# Fitting an antibody to a basic patch on the acetolactate synthase small subunit

A surface rich in arginine and lysine poses a double problem. A binder must complement those charges while also fitting the polar side chains, prolines and exposed backbone around them, replacing the hydrogen bonds that water would otherwise supply. Here that surface belongs to the acetolactate synthase small subunit from Anaeromyxobacter, and the binder is an antibody Fv. All structures and binding effects described here are computed predictions rather than measurements.

Target sequence: MVEKIEQLPSGNIHTLSLLVENKPAVLQRIAGLFARRGYNIESLAVGPTERPEYSRMTVVVRLTQRPVEQAIRQLQKLIPVIEVKELSPNDKIERELVLIKIKTPEKNHAELRAIADTYEAQIVDVSPDALMIEATGTAAKLDALEERLAVFGITELCRSGAIALERGFKTLAPPHLKEG

Starting design: VH: EVQLQESGPSLVKPSQTLSLTCSVTGDSITSHSWSWIRKFPGNKLEYMGYISLSGGTYYHPSLKSRISITRDTSKNQYYLQLNSVTTEDTATYYCARSPLEYWGQGTSVTVSS VL: DIVLTQSPATLSVTPGDSVSLSCRASQSVDDELHWYQQKSHESPRLLIKYAKKLLSGIPSRFSGSGSGTDFTLSINSVETEDFGMYFCQQDDLLPFTFGGGTKLEIK

A model of the two together, with the target as the first chain:
């Protein structure tokens, strides 16, 4: 082997999917674990699932000094954490929502509508001096949209954090609900 | 069942590049992190690095300028490349799945003129 | 780097003796400490993970204890197949490190 195989992108960013009990203080326990272990949270999203007793968290972490396997094991030790899985980039669907407020004169509204259409984004609020644009997609799509809109003066921006599910028929579910 | 098998040369000359292959069966290499470890004469073990399921890598700081770990997901293989070897790189090299429960048999590599 | 110091370096025993092998970490590794056996010409074999958890297929005469910085691998009634090298390994912080080993040999 004379030539190096082309390096894959750096992977110190990890996407974790958690199934947790829908109970008070679960987020506090998870955040406390991350703080004690020095796990850097890049984003966190939590919400309901198809079953009301459970919530799903999508946590994107940056790990430089500790292995991701440690993070998974430590999360699994928490009683309210039912399941934890790292989602491989090739085996997930990942989406995020952004709201972008732009202060701009009405003469620019037609151009902003054209940009929104290109990115399949929606204008969700209009005033004489401002527009608000909603978009969903991958982080790369949303980053590109933000870059394109920056020249118009973004005054306020809010990203939800990514949510993700594994591709295919596999589910992240309690053991007694998985079909063999 | 997960099985790992190292392959590569048993003799490498100083200043050359050591290249090893780990072939994995019974598991997909995109499902776990995969490590390289070496054992020196005198029974000292050194953790060299890993490639994660996402393709990111970690390398031991003492090796960082010389080491590369890569993978080929279509062949279910991952690789060690160690540049500019010296006689101090003479060791038995192991591949292993993280956490280090499953190990290959090891391959002995001698660096000599 | 976390240094794992194993003692004794060599332990000479008669089959049937009970023994304890020590591993001390230079800083806390919580329970992220694992024990391996390596016999001549073989790859390491994981015996105990996370300080105390015995792997399936490992004889019950093996046990692990400790947390933080001080860990012990115990063998109750050593058998002839138990002779060889024993290593501890931590995976709490990168780089992962191994102890220098304890050689268990027949007296």
């Amino acid at each position: 082997m004379v030539e190096k195989i082309e390096q894959l992108p750096s992977g110190n960013i990890h996407t974790l999917s958690l199934l947790v009990e829908n109970k008070p203080a679960v987020l506090q326990r998870i955040a406390g674990l991350f703080a004690r272990r020095g796990y850097n949270i890049e984003s966190l999203a939590v919400g309901p699932t198809e079953r009301p007793e459970y919530s799903r968290m999508t946590v994107v972490v940056r790990l430089t000094q500790r292995p991701v396997e440690q993070a998974i094991r430590q999360l699994q030790k928490l009683i309210p954490v039912i399941e934890v899985k790292e989602l491989s980039p090739n085996d997930k669907i990942e989406r995020e929502l952004v709201l972008i407020k732009i202060k701009t004169p009405e003469k620019n509204h037609a151009e902003l509508r054209a940009i929104a259409d290109t990115y399949e984004a929606q204008i969700v609020d209009v005033s004489p001096d401002a527009l608000m644009i909603e978009a969903t997609g991958t982080a790369a799509k949303l980053d590109a949209l933000e870059e394109r809109l920056a020249v118009f003066g973004i005054t306020e921006l809010c990203r939800s954090g990514a949510i993700a599910l594994e591709r295919g028929f596999k589910t992240l579910a309690p053991p007694h609900l998985k079909e063999g | 069942e997960v099985q790992l098998q190292e392959s590569g040369p048993s003799l490498v000359k100083p200043s050359q590049t050591l290249s090893l292959t780990c072939s994995v069966t019974g598991d997909s290499i995109t499902s776990h992190s995969w490590s390289w470890i070496r054992k020196f004469p005198g029974n000292k073990l050194e953790y060299m690095g890993y490639i994660s399921l996402s393709g990111g890598t970690y390398y031991h700081p003492s090796l960082k300028s010389r080491i590369s770990i890569t993978r080929d997901t279509s062949k279910n293989q991952y690789y060690l490349q160690l540049n500019s070897v010296t006689t101090e790189d003479t060791a038995t090299y192991y591949c292993a799945r993280s956490p280090l429960e499953y190990w290959g048999q090891g391959t002995s590599v001698t660096v000599s003129s | 780097d976390i240094v794992l110091t194993q003692s004794p370096a060599t332990l000479s025993v008669t089959p049937g003796d009970s023994v304890s092998l020590s591993c001390r970490a230079s800083q806390s590794v919580d329970d992220e400490l694992h024990w391996y056996q390596q016999k001549s010409h073989e790859s390491p074999r994981l015996l105990i993970k996370y300080a105390k958890k015995l792997l399936s297929g490992i004889p019950s005469r093996f046990s692990g204890s400790g947390s933080g910085t001080d860990f012990t691998l115990s063998i109750n009634s050593v058998e002839t197949e138990d002779f060889g090298m024993y290593f501890c390994q931590q995976d709490d912080l990168l780089p992962f490190t191994f102890g220098g080993g304890t050689k268990l040999e027949i007296k």

Numbering is sequential along each chain, and antibody residues are marked heavy or light. In the starting model, light D30, D31, E32 and D92 form salt bridges with a patch comprising target R37, R66, R73 and K77. Light L93, L94 and F96 lie along the target loop from Q65 to P67, while the heavy chain reaches target E69, E86, S88 and P89. This design is the first running best.

## 1. Light L94→F

Is binding predicted to be tighter, looser or the same with light L94→F?

Tighter. Both residues at this CDR-L3 position rest against target Q65 and share a backbone hydrogen bond with it, although phenylalanine gives up leucine's contact with target R66. The gains appear elsewhere: heavy Y58 now meets target N12 and hydrogen-bonds to target H14 and the backbone of target L63. The larger ring may help by shifting how the whole Fv sits. This mutant becomes the running best.

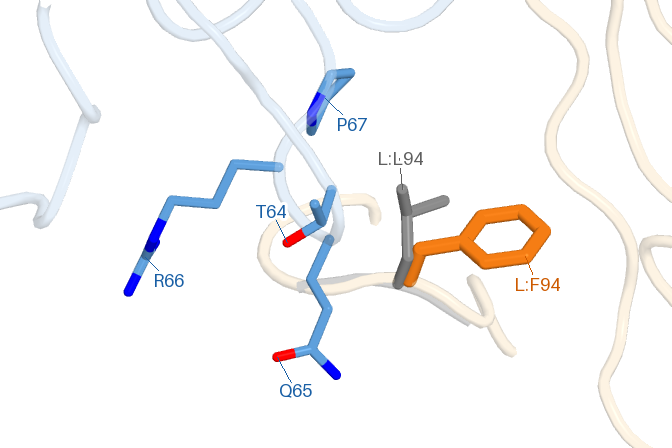
Light L94→F, with the old side chain in gray, the new one in orange, and target T64, Q65, R66 and P67 in blue. The close-ups each come from a single predicted structure, whose polar contacts are dashed; a bond that most other predictions lack is treated as absent in the text.

## 2. Light Y50→L and light L93→F

Could you say whether light Y50→L with light L93→F is favourable for predicted binding?

No, it is strongly unfavourable. In the running best, light Y50 in CDR-L2 lies against target R73, and light L93 against target R66. The mutant cannot be placed reliably on the target. Losing an aromatic face beside one arginine could hurt, as could crowding the other, but the two effects cannot be separated. Neither edit is kept.

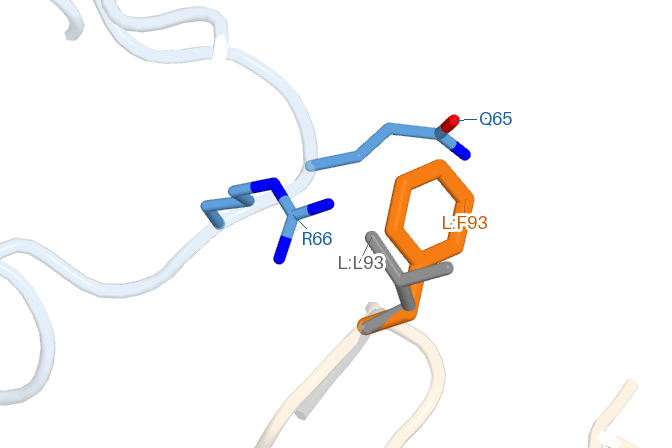
Light L93→F beside target Q65 and R66.

## 3. Light L93→I

True or false: light L93→I strengthens predicted binding to the target?

False; modelled binding gets weaker. Leucine touches target R66, whereas isoleucine, which branches nearer the backbone, touches both target Q65 and R66. These contacts do not explain the loss. The running best keeps leucine.

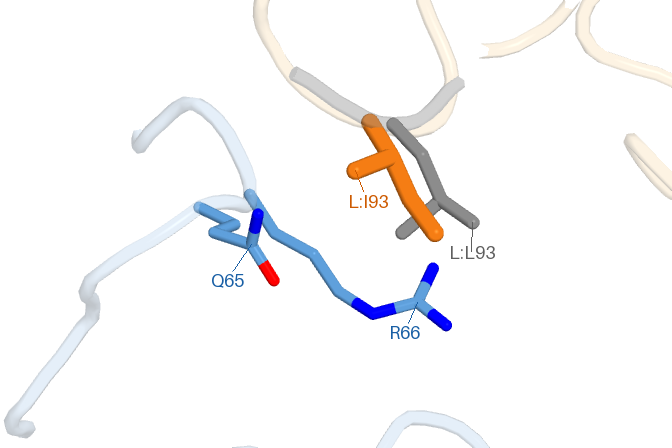
Light L93→I beside target Q65 and R66.

## 4. Light E32→Q

True or false: light E32→Q is predicted to make the antibody a weaker binder?

True, and by a wide margin. Light E32 in CDR-L1 forms a salt bridge with target R73 and a hydrogen bond with target Q74, and the mutant has no dependable bound structure. Glutamine has nearly the same shape and can still hydrogen-bond, so the missing negative charge is the likely cause. Glutamate stays.

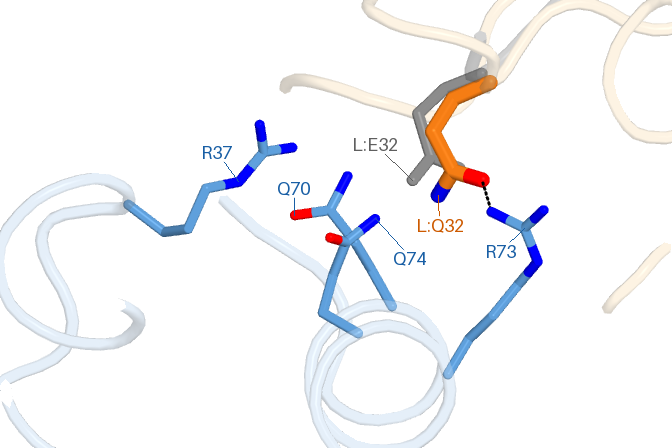
Light E32→Q with target R37, Q70, R73 and Q74.

## 5. Heavy G56→S and light F94→L

Would you expect heavy G56→S with light F94→L to hold the target more firmly than the running best does?

No, the predicted hold is far less firm. Heavy G56 in CDR-H2 and light F94 make backbone hydrogen bonds with target G11 and Q65, respectively, and the mutant's contacts are too uncertain to describe. Restoring leucine presumably surrenders the earlier gain. However, the starting design docks with that leucine, so suspicion also falls on the serine, which may disturb a close backbone approach. Both edits are dropped.

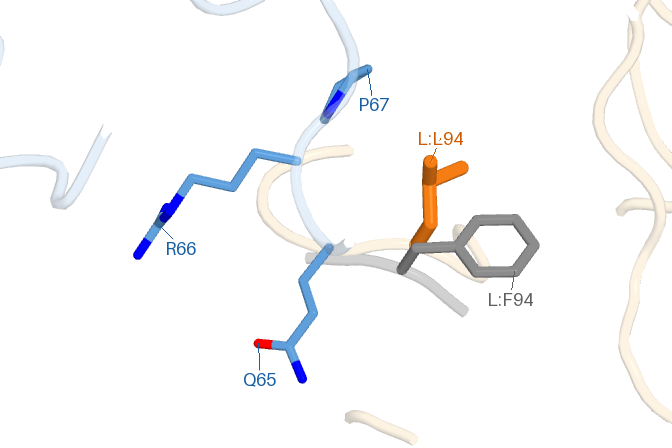
Light F94→L beside target Q65, R66 and P67.

## 6. Heavy S54→T

What is your verdict on heavy S54→T: tighter, looser or unchanged binding in the model?

Much looser. Heavy S54 in CDR-H2 hydrogen-bonds to the backbone of target G11 and sits against target P89. Threonine preserves the hydroxyl, yet no convincing complex emerges. Its extra methyl group may crowd the site or turn the hydroxyl away from its partner. The running best is unchanged.

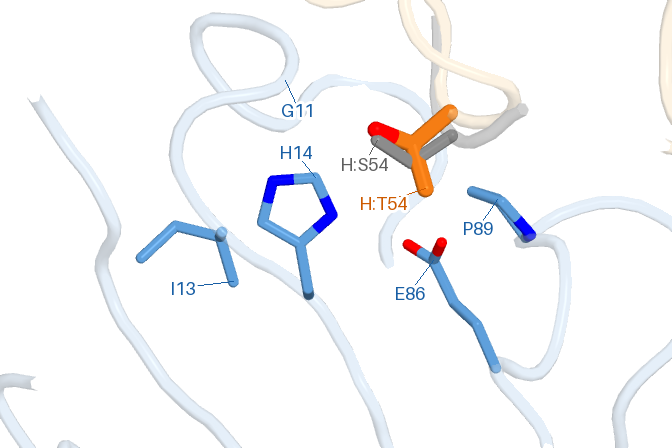
Heavy S54→T with target G11, I13, H14, E86 and P89.

## 7. Heavy G56→Q and light E32→D

Is heavy G56→Q with light E32→D a favourable change for computed binding?

No, it is highly unfavourable. The edits affect the backbone bond from heavy G56 to target G11 and the links from light E32 to target R73 and Q74, and the mutant's placement is unresolved. Glutamine adds bulk where there was no side chain, while aspartate keeps the charge but shortens its reach. Either could be responsible, and neither is carried forward.

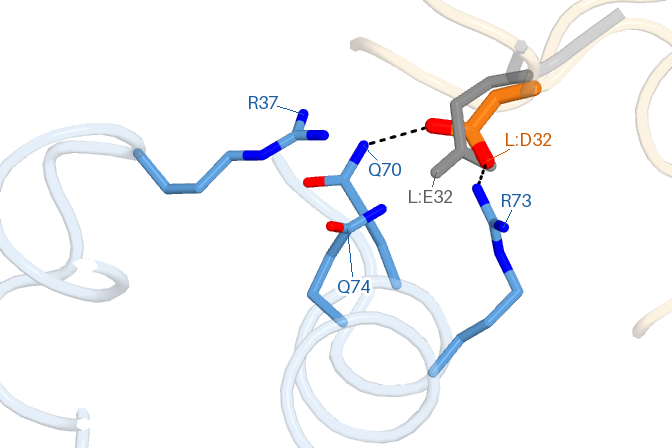
Light E32→D with target R37, Q70, R73 and Q74.

## 8. Heavy G56→E

True or false: heavy G56→E is expected to strengthen binding?

False; predicted binding gets much weaker. Glycine pairs its backbone with that of target G11, whereas the glutamate mutant finds no trustworthy fit. This single edit shows that the position is sensitive in its own right. Charge may contribute, but a need for glycine's small size or backbone freedom would also fit the serine and glutamine mutants. Glycine remains.

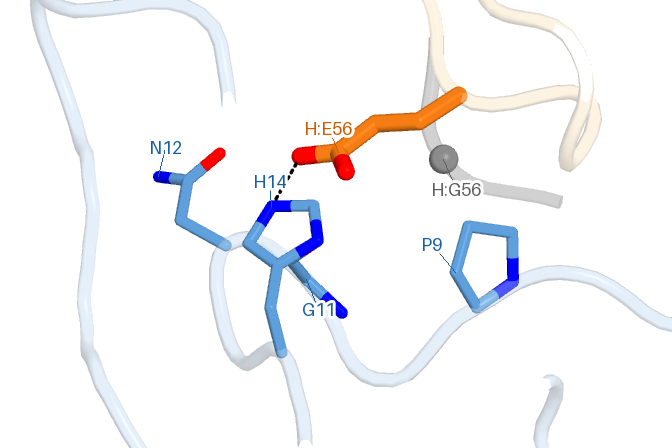
Heavy G56→E near target P9, G11, N12 and H14.

## 9. Heavy G56→S and light E32→D

True or false: heavy G56→S with light E32→D makes a weaker binder in the model?

True, a far weaker one. The original contacts with target G11, R73 and Q74 cannot be followed into the mutant, whose docking is uncertain. Using a smaller residue than mutant 7's glutamine does not rescue the pair. Because aspartate is never tested alone, its own cost remains unknown. Both edits are set aside.

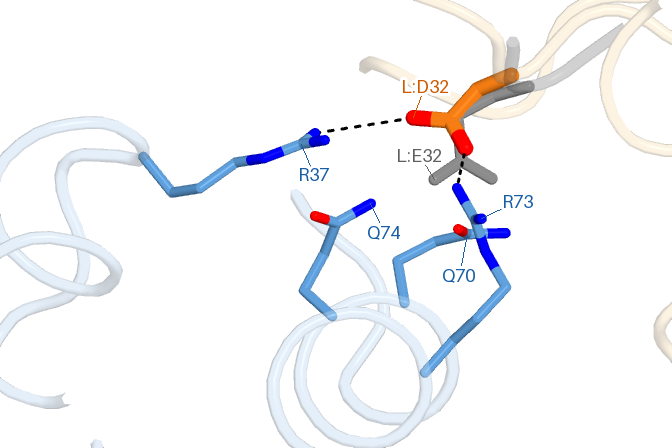
Light E32→D beside target R37, Q70, R73 and Q74.

## 10. Heavy Y58→F

Does heavy Y58→F leave the target more firmly bound, in prediction, than the running best does?

No, much less firmly. Heavy Y58 in CDR-H2 hydrogen-bonds to target N12, H14 and the L63 backbone, and nestles against target N12 and T64. Phenylalanine keeps the ring but yields no reliable bound arrangement. Only the hydroxyl is removed, which suggests that its hydrogen bonds anchor this part of the interface. Tyrosine is retained.

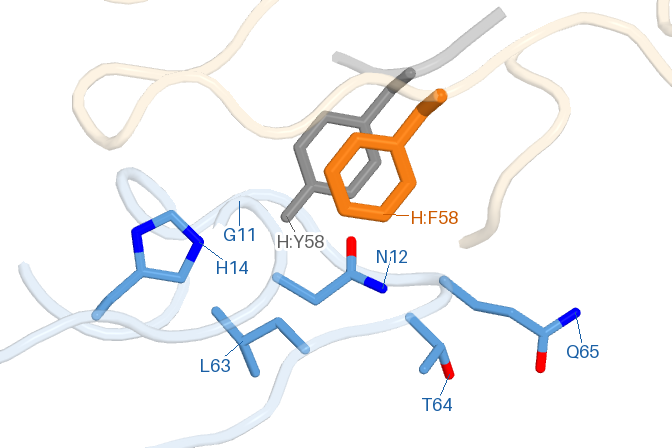
Heavy Y58→F with target G11, N12, H14, L63, T64 and Q65.

## 11. Light Y50→W and light F94→Q

Tighter, looser or the same: what is predicted for light Y50→W with light F94→Q?

Looser. Before the edits, light Y50 leans on target R73 and light F94 on target Q65; afterwards, the contacts cannot be assigned with confidence. Tryptophan may be too bulky, or glutamine may be a poor substitute for the phenyl ring even though its backbone could still bond to target Q65. Neither edit is isolated, and neither is kept.

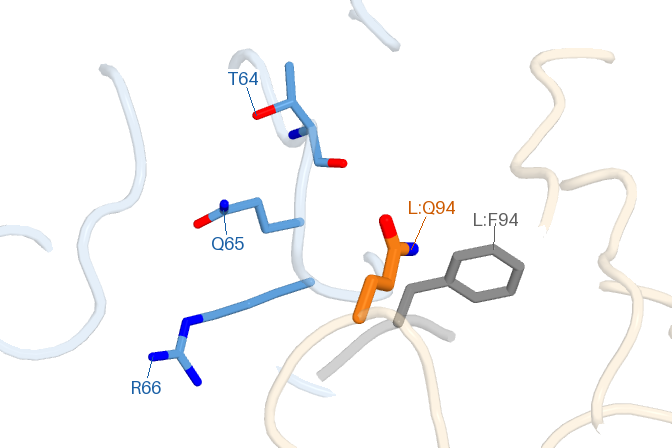
Light F94→Q beside target T64, Q65 and R66.

## 12. Heavy S54→N and light L93→I

Would you call heavy S54→N with light L93→I favourable for predicted binding?

Yes, favourable. Heavy N54 stays against target P89 and trades serine's bond to the target G11 backbone for hydrogen bonds to target H14 and the target I13 backbone. Light I93 touches target Q65 as well as R66, while heavy Y58 loses its packing against target N12.

The isoleucine alone lowers predicted binding in mutant 3, so asparagine probably supplies the gain. Its amide reaches farther than a hydroxyl and offers separate donor and acceptor groups. Both edits enter the new running best.

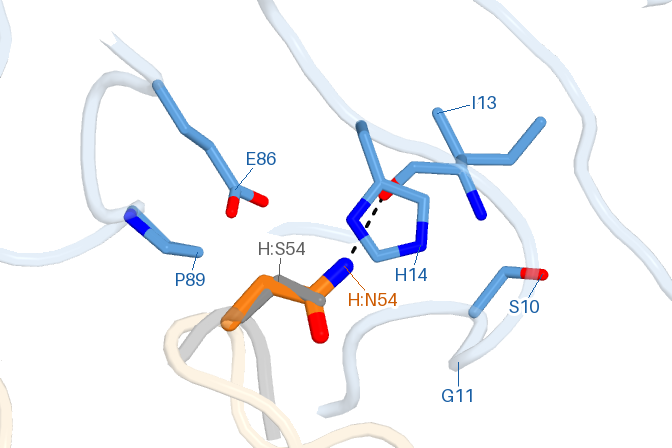
Heavy S54→N with target S10, G11, I13, H14, E86 and P89.

## 13. Light I93→Q and light F94→Q

True or false: light I93→Q with light F94→Q strengthens modelled binding?

False; the prediction is far weaker binding. Light I93 and F94 together cover target Q65 and R66, and with two glutamines the antibody has no well-defined position. Those target residues are polar at their tips, but their carbon stems may prefer nonpolar neighbours. Each edit's share of the loss is unknown, and both are discarded.

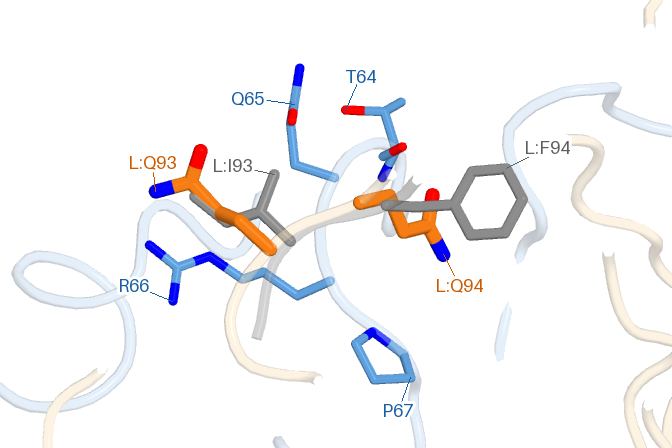
Light I93→Q and light F94→Q with target T64, Q65, R66 and P67.

## 14. Light D91→N

True or false: light D91→N is computed to weaken the binder?

False; predicted binding hardly shifts. Aspartate and asparagine alike only graze target P67 and Q70. Unlike light E32, this CDR-L3 acid forms no salt bridge with the target, which may explain why its charge is dispensable. The running best keeps aspartate.

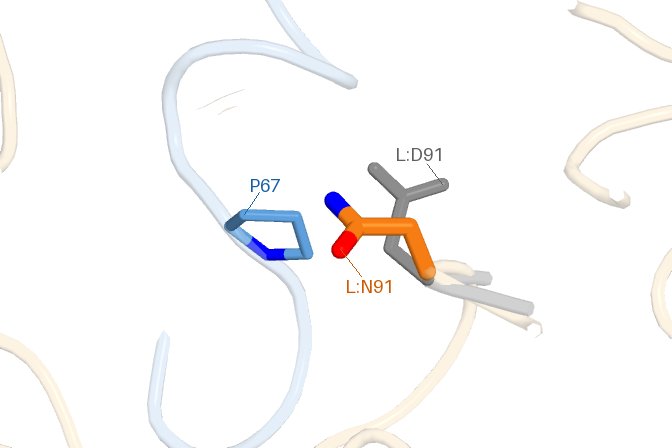
Light D91→N near target P67.

## 15. Heavy N54→L and light F96→V

Do you expect heavy N54→L with light F96→V to grip the target more firmly than the running best does?

No, the modelled grip is far less firm. Heavy N54 bonds to target I13 and H14, and light F96 rests on target P67, but no credible docking is found for the mutant. Leucine is close to asparagine in size yet lacks its hydrogen-bonding amide, and valine may be too short to reach the proline. Either loss could matter, and neither edit is adopted.

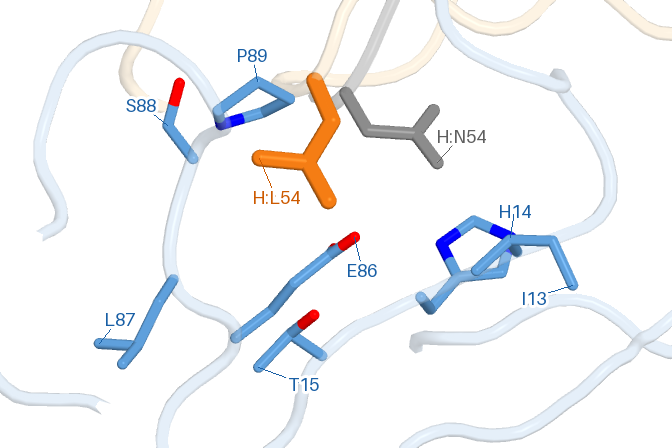
Heavy N54→L, laid onto the earlier design's pose, with target I13, H14, E86, S88 and P89 among the residues drawn.

## 16. Heavy S98→Y

What is the predicted verdict on heavy S98→Y: tighter, looser or the same binding?

Tighter. Heavy S98 in CDR-H3 makes no consistent contact with the target, whereas tyrosine reaches target P67 and E69. The ring plausibly fills unused space, and aromatic faces generally pair well with proline. The edit joins the running best.

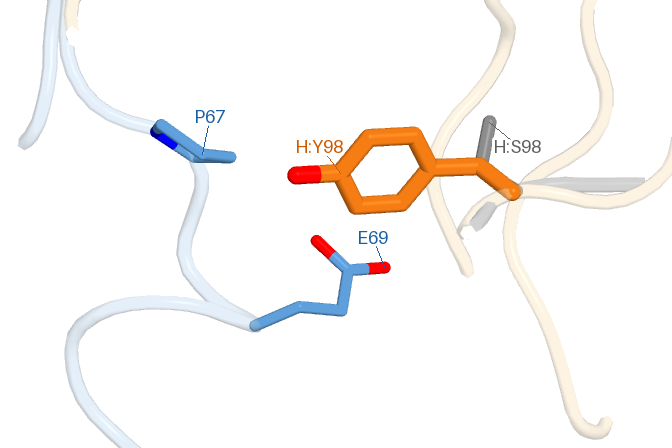
Heavy S98→Y beside target P67 and E69.

## What this target wants from a binder

The best design overall is mutant 16, which carries heavy S54→N, heavy S98→Y, light L93→I and light L94→F. It is predicted to bind far better than the start, with moderate confidence in the modelled interface.

Final design: VH: EVQLQESGPSLVKPSQTLSLTCSVTGDSITSHSWSWIRKFPGNKLEYMGYISLNGGTYYHPSLKSRISITRDTSKNQYYLQLNSVTTEDTATYYCARYPLEYWGQGTSVTVSS VL: DIVLTQSPATLSVTPGDSVSLSCRASQSVDDELHWYQQKSHESPRLLIKYAKKLLSGIPSRFSGSGSGTDFTLSINSVETEDFGMYFCQQDDIFPFTFGGGTKLEIK

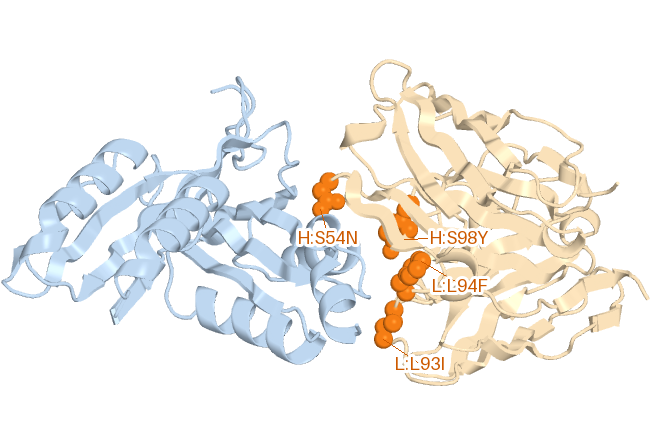
The final complex, with the target in pale blue, the binder in pale orange, and side chains that differ from the start as orange spheres.

The predictions favour acids that reach the basic patch. In the final model, light D30 pairs with target R37, light D31 with target R73 and K77, light E32 with target R37 and R73, and light D92 with target R37 and R66. Of these, only light E32 is tested, and neutralising it is very costly. The unpaired light D91 tolerates an amide.

Along the target loop from Q65 to P67, they favour nonpolar and aromatic packing, most clearly from light F94 and heavy Y98. Light position 93 works with leucine or isoleucine, though isoleucine alone is a setback. Keeping light F96 on target P67 and light Y50 on target R73 looks prudent, but that evidence comes only from paired edits.

Near target G11, I13 and H14, they favour precise hydrogen bonding from CDR-H2: an amide at heavy N54, a hydroxyl on heavy Y58, and no side chain at heavy G56. The changes to avoid are threonine at heavy position 54, added bulk at heavy position 56, loss of the heavy Y58 hydroxyl or the light E32 charge, and paired glutamines at light positions 93 and 94.